# Fitting a minibinder to an SseB N-terminal domain

An isoleucine on a strand edge stands out at this site on the target, an SseB protein N-terminal domain-containing protein from Streptomyces. A 63-residue minibinder pairs with its backbone and gathers side chains from both a strand and a helix around it.

Target sequence: MCDDSIPKELFAAAAQDALRDLHQAPDDLAALDTLAACDILVPEPTELGTHDHPEEGGLTLPVIDDPPRLRAVPVFTSAERMGQALPDVVVSHQIQLGLLAANWPTDEDLALLIDPGHHDGVILTSRGVRALLAPPRT

Starting binder: MRIEFNYDGKKVVLYAPDKNSKKFVLIDDKLEPVPEELLDLIIAQFMVSDYYKKNGKYKRIKL

A model of the two together, with the target as the first chain:
């Protein structure tokens, strides 16, 4: 049912089904492939100001930075789950998860939190993002 | 307390038997000492709204 002509809500459903499959079978490679092919929502960092910088060919990731060395990026499979977890978010950006993973920073240990707050949420270390979601998966 | 989640494609179960005991974790059904990094990530997952509001930190990536 993942089809390029399918509305945005159906991509969210495919991603959420993949998360549920990963909850039941954590090393499910087909679910990881599905998830990587889906778009996800990246909330705009707070106090970043207006929408300047999208034309620079990049993306600005919000970072949860909590001592002693936690740095993590929250992302969401749907606006509904994002709004439940981050009720004050106003602006978000859509990106294919596999593309995000392929460009994941290599100069620090930056974790990825998919649907944080939801029971099917997934935690990935920096190495896990690159190894499990970035094509080609190794 | 018992929490299950997916961590880097592995099943993780966190146990905290009582307040006075060290917490421990099963990673793919193997008993492990709780990595401090993992505990921080678990906490961040439940505190995401609070961190997002006050943090203001960001990372730019090229596409």
């Amino acid at each position: 049912m993942c089809d390029d002509s399918i509305p945005k809500e159906l991509f969210a459903a495919a991603a959420q089904d993949a998360l549920r499959d990963l909850h039941q079978a954590p090393d499910d490679l087909a679910a990881l492939d599905t998830l990587a092919a889906c778009d996800i929502l990246v909330p705009e960092p707070t106090e970043l100001g207006t929408h300047d910088h999208p034309e620079e060919g990049g993306l600005t990731l919000p970072v949860i930075d909590d001592p002693p060395r936690l740095r993590a990026v929250p992302v969401f499979t749907s606006a509904e789950r994002m709004g439940q977890a981050l009720p004050d978010v106003v602006v978000s950006h859509q990106i294919q998860l596999g593309l995000l993973a392929a460009n994941w920073p290599t100069d620090e240990d930056l974790a990825l939190l998919i649907d944080p707050g939801h029971h099917d949420g997934v935690i990935l270390t920096s190495r896990g993002v690159r190894a499990l979601l970035a094509p080609p998966r190794t | 307390m018992r929490i299950e989640f997916n961590y880097d494609g592995k099943k993780v179960v966190l146990y905290a038997p009582d307040k006075n005991s060290k917490k421990f974790v099963l990673i793919d059904d193997k008993l492990e000492p709780v990595p401090e990094e993992l505990l921080d990530l678990i906490i961040a997952q439940f505190m995401v709204s609070d961190y997002y509001k006050k943090n203001g930190k960001y990372k730019r990536i090229k596409l």

That isoleucine is target I123, surrounded by binder F5, Y7, L41 and Q45. Binder V48 and Y52 cover a nonpolar patch around target L86, while binder residues 57 to 63 run antiparallel to target residues 57 to 63. All structures and binding effects described here are computed predictions, not laboratory measurements. Each trial edits the current lead, the best binder so far.

## The C-terminal strand

Trial 1 makes the edit R60H, and the ranking is essentially unchanged. The arginine lies against target H53 and T60, whereas histidine touches target G58 and hydrogen-bonds to T60. The exchange appears even, and the starting design remains the current lead.

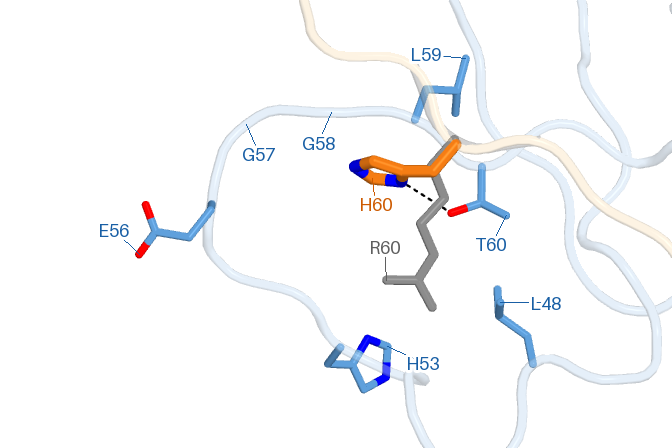
Binder edit R60H, with the old side chain in gray, the new one in orange, and target residues including H53, G58 and T60 in blue. Throughout, dashed lines are the polar contacts of just the one model drawn; the text counts only contacts that most of the models share.

Trial 2 combines K10I, S49M and R60T, and is strongly disfavored by the calculation. Originally, binder K10 grazes target P26, S49 skims target A85 to P87, and R60 rests on target H53 and T60. The variant cannot be placed reliably, so its contacts are unknown and no single edit can be blamed.

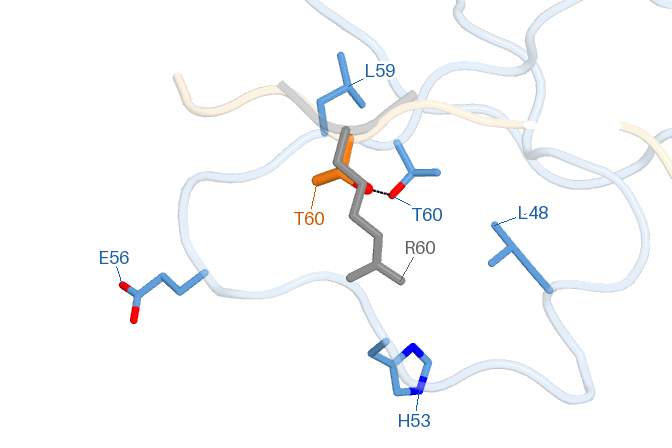
R60T near target H53, L59 and T60.

With I42V, S49G and R60K, trial 3 ranks about level with the current lead. Binder positions 42 and 49 remain marginal contacts. Lysine 60 trades the arginine's packing for a salt bridge to target D52, and binder L41 loses target A111. With no net gain, the edits are dropped.

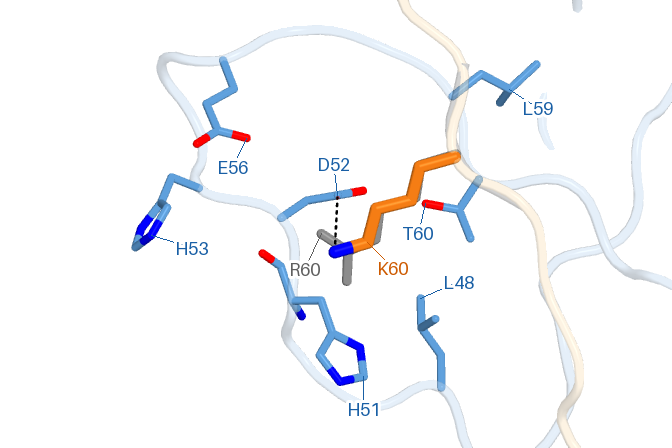
R60K near target D52, H53 and T60.

## The two ends of the interface

Trial 4, N6M with K62T, ranks lower. Binder N6 hydrogen-bonds to the backbone of target L22 and P26. Methionine gives up those bonds, adds packing against L22 and keeps the backbone pairing with target I123. Binder position 62 stays peripheral. The lost bonds may matter, but the edits are not tested separately.

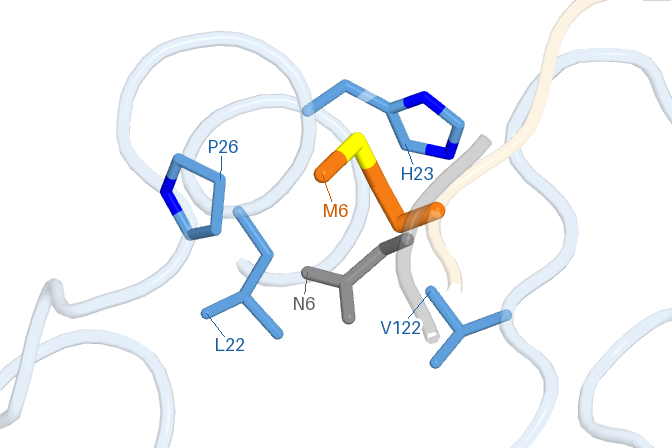
N6M among target L22, H23, P26 and V122.

Trial 5 introduces E36V and K62H, with little expected effect on affinity. Binder residue 36 goes from no stable contact to brushing target R69, and histidine 62 only skirts target G57, G58 and N103, as lysine does. Neither edit is kept.

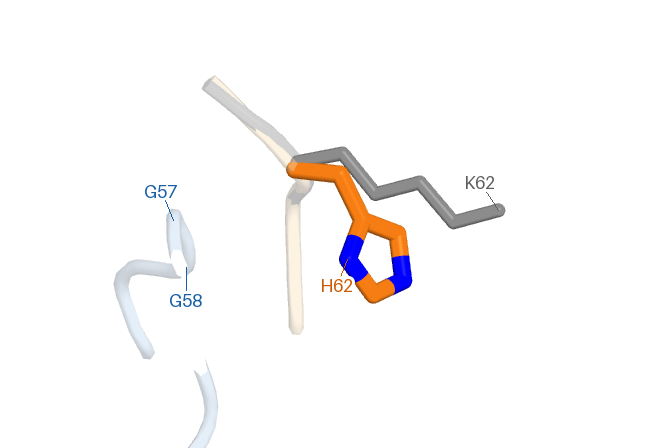
K62H beside target G57 and G58.

In trial 6, K10V alone is expected to reduce affinity. The lysine hardly reaches target P26, yet the valine variant has no dependable placement, so contacts do not explain the loss. The result suggests that K10I, another branched nonpolar replacement, contributes to the decline in trial 2.

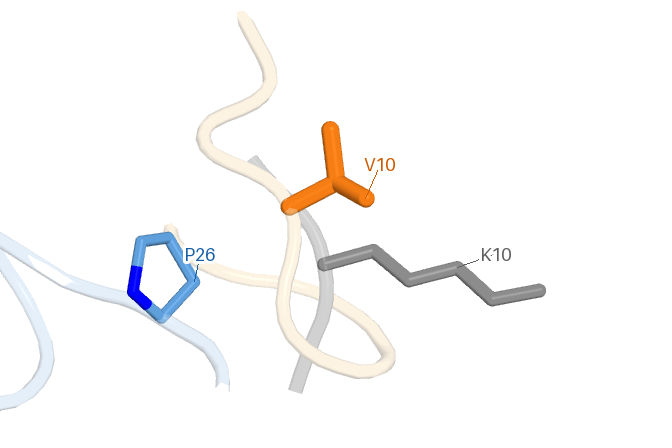
K10V near target P26, with the variant laid onto the earlier design's pose.

## The helices and the start of the following strand

Trial 7 pairs A16Q with Q45H, and the modelled interface improves. Histidine 45 retains the glutamine's packing against target P116 and I123, adds target G121, and gains a backbone-to-backbone hydrogen bond with target G117. Elsewhere, binder Y52 exchanges target T46 for P74, and binder Y51 loses its hydrogen bond to target D66. A flat ring plausibly suits this proline- and glycine-rich loop. Binder position 16 has no lasting contact either way, though an indirect contribution remains possible. Both edits enter the current lead.

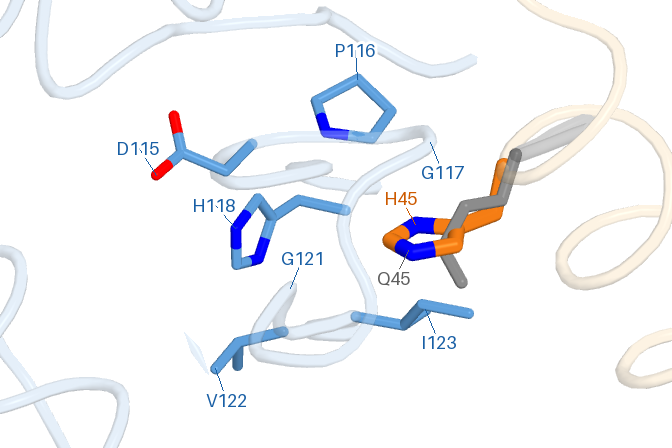
Q45H beside target P116, G117, G121 and I123.

Under N6D and Y52F in trial 8, the modelled interface deteriorates sharply. Aspartate 6 loses all the asparagine's steady contacts, including the pairing with target I123, perhaps because a negative charge sits poorly among backbone carbonyls and nonpolar groups. Phenylalanine 52, lacking the hydroxyl, loses the hydrogen bond to the target E44 backbone, along with packing against target P43 and V89. Either edit could be responsible, and both are discarded.

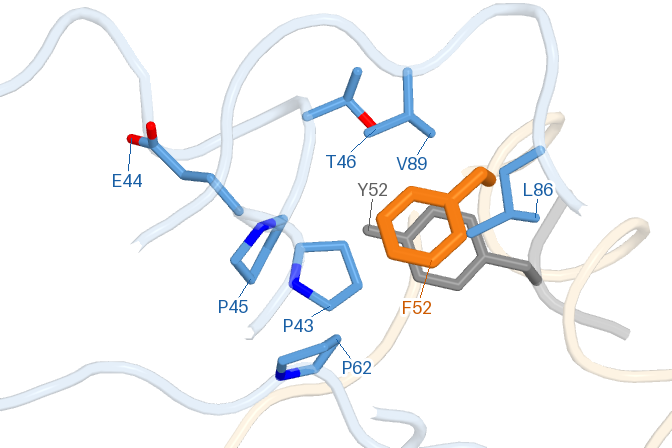
Y52F among target P43, E44, P62, L86 and V89.

The single edit of trial 9, G56V, is favored by the calculation. Glycine only brushes target E47, whereas valine rests against target P62. Binder N55 gains backbone pairing with target D65, and binder K59 packs against target E108, although it also nears the like-charged target R71. Valine probably helps by adding nonpolar surface and favoring a strand conformation. Binder Y52 loses its bond to target E44, so that bond appears dispensable here. G56V is carried forward.

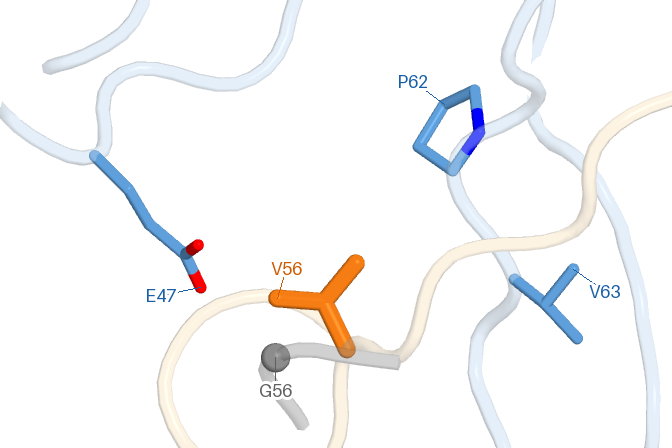
G56V near target E47, P62 and V63.

Trial 10 tests D40Q and leaves the ranking about where it is. In the current lead, D40 forms a salt bridge with target R69, while neutral glutamine merely skims target D66, R69 and L70. The bridge seems to contribute little, as is common for surface charge pairs. D40 stays.

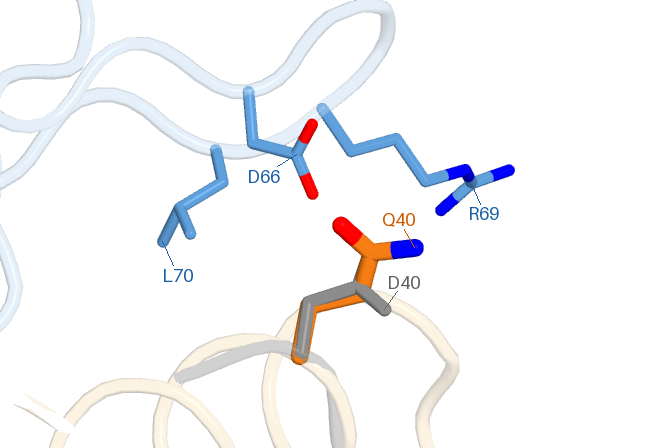
D40Q beside target D66, R69 and L70.

## The N-terminal hairpin

F5W and E36D together rank lower in trial 11. Tryptophan contacts target I123 just as phenylalanine does, finding no new partner for its larger ring. Binder E36 now packs and forms a salt bridge with target R69, which the shorter aspartate scarcely reaches, although binder D40 gains target L70. Either added bulk or lost reach could account for the decline.

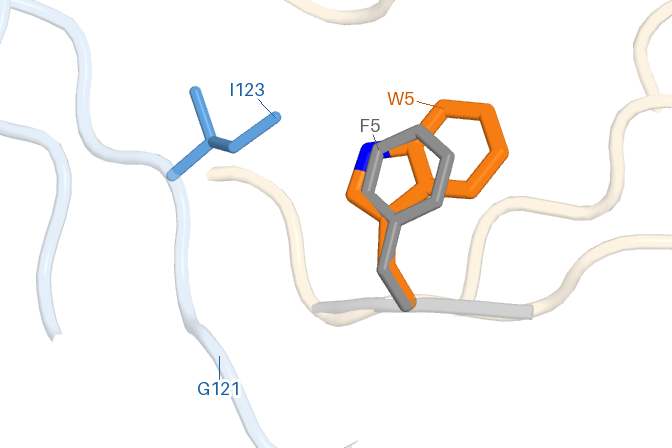
F5W beside target G121 and I123.

Trial 12 brings K10R and V13I, a pair expected to enhance affinity. Arginine, like lysine, only grazes target P26, and binder position 13 has no stable contact before or after. The contacts offer no explanation, but both edits join the current lead.

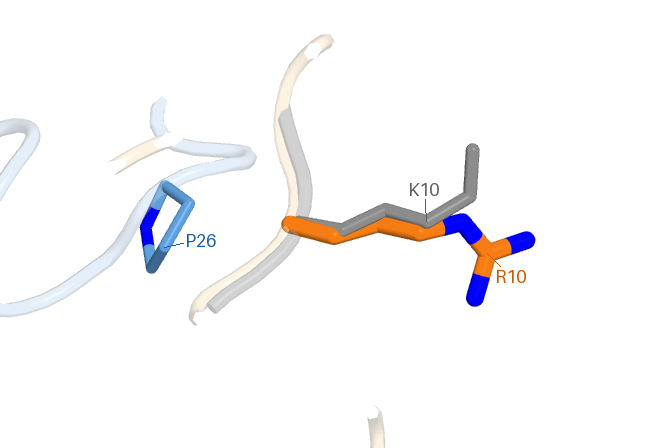
K10R near target P26.

Trial 13 combines N6V, K22E and I43Y, and ranks higher. Valine 6 gives up the hydrogen bond to target L22, adds packing against target H23, and keeps target P26, V122 and the I123 pairing. Binder K11 gains a hydrogen bond to the target H23 backbone, while binder D40 and H45 pick up target L70 and V122, respectively. Binder V48 loses target L86, and binder K53 loses its salt bridge to target D88.

Binder positions 22 and 43 make no steady contact, so valine is the likeliest contributor, though it is not isolated. Losing the asparagine's hydrogen bonds therefore seems an incomplete explanation for trial 4. All three edits are kept.

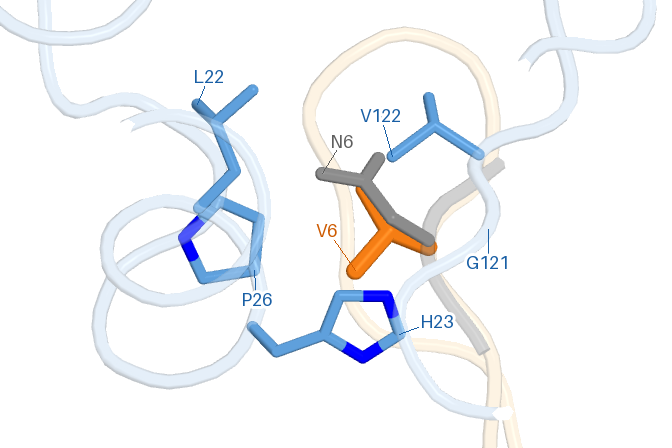
N6V among target L22, H23, P26 and V122.

In trial 14, V6L is neither favored nor disfavored. Leucine keeps the valine's contacts and extends to target L22. Binder Y58 gains packing and a hydrogen bond with target E47, while binder D8 loses target L124. The site apparently accepts either branched side chain, and valine remains.

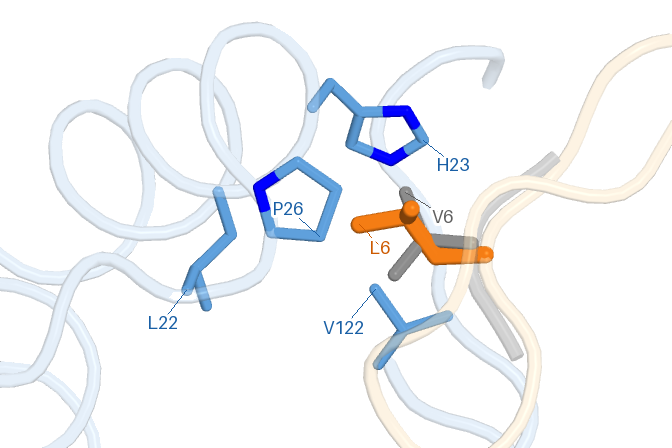
V6L among target L22, H23, P26 and V122.

## The helical face and the paired strand

Trial 15 applies Y51V, K57L and R60D, and is expected to reduce affinity greatly. Valine 51 keeps target I64 but loses the tyrosine's contacts with target D66 and L70. Leucine 57 preserves backbone pairing but forfeits the salt bridge to target D65. Aspartate 60 still hydrogen-bonds to target T60 but lacks the arginine's packing against target G58 and L59. Binder K11 also loses its bond to target H23. Reduced packing and a more negative strand facing an acidic surface are both plausible causes. None of the edits is retained.

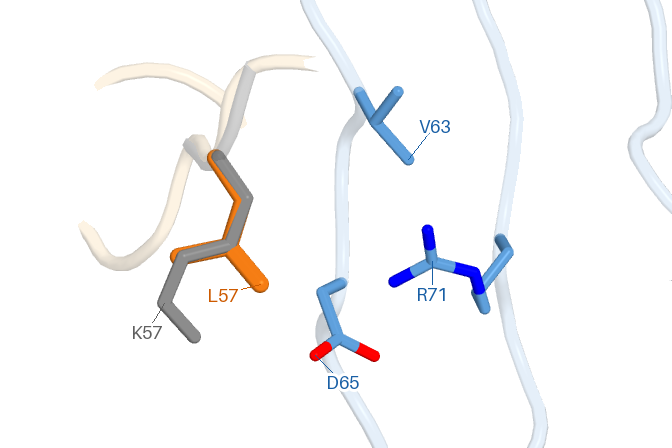
K57L near target V63, D65 and R71.

With H45F in trial 16, the modelled interface is about as good as before. Phenylalanine keeps the histidine's contacts and adds target L113 and D115. This suggests that ring shape matters more here than histidine's polarity. H45 stays.

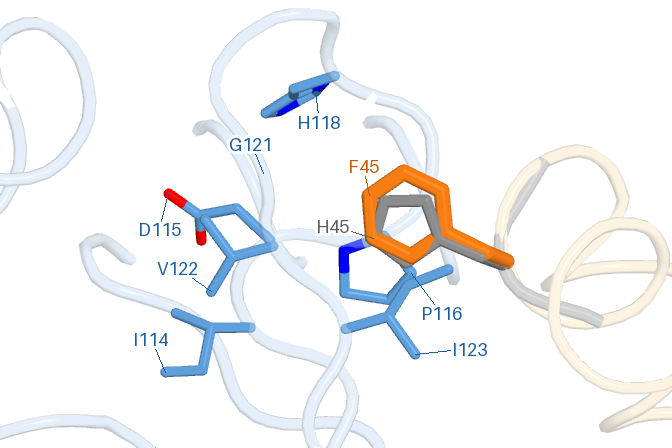
H45F beside target D115, P116, G121 and I123.

## The whole interface

The best design is the one from trial 13, carrying N6V, K10R, V13I, A16Q, K22E, I43Y, Q45H and G56V. It ranks far higher than the start, and its interface is predicted with confidence.

Final binder: MRIEFVYDGRKVILYQPDKNSEKFVLIDDKLEPVPEELLDLIYAHFMVSDYYKKNVKYKRIKL

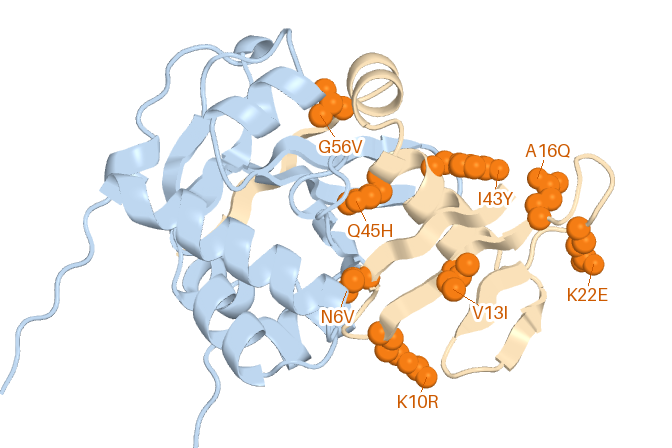
The final complex, with the target in pale blue, the binder in pale orange and side chains that differ from the start as orange spheres.

The predictions favor a binder that pairs with two target strand edges and covers the nonpolar surface between them. At target I123, binder positions 6 and 8 supply backbone bonds while F5, Y7 and L41 supply packing. Valine or leucine suits binder position 6, and a ring suits position 45. Binder V48, Y51 and Y52 cover the middle. Along the other edge, valine at binder position 56 is the only gain traced to a single edit, I61 provides nonpolar packing, and K57 and K59 meet target D65, D107 and E108. A long basic side chain is preferred at binder position 10, for reasons the contacts leave open.

The predictions disfavor branched nonpolar residues at binder position 10. With less certainty, because the edits come in groups, they also argue against aspartate or methionine at 6, tryptophan at 5, aspartate at 36, trimming the tyrosines at 51 and 52, and making the C-terminal strand more negative. Extra contacts alone do not ensure a higher ranking.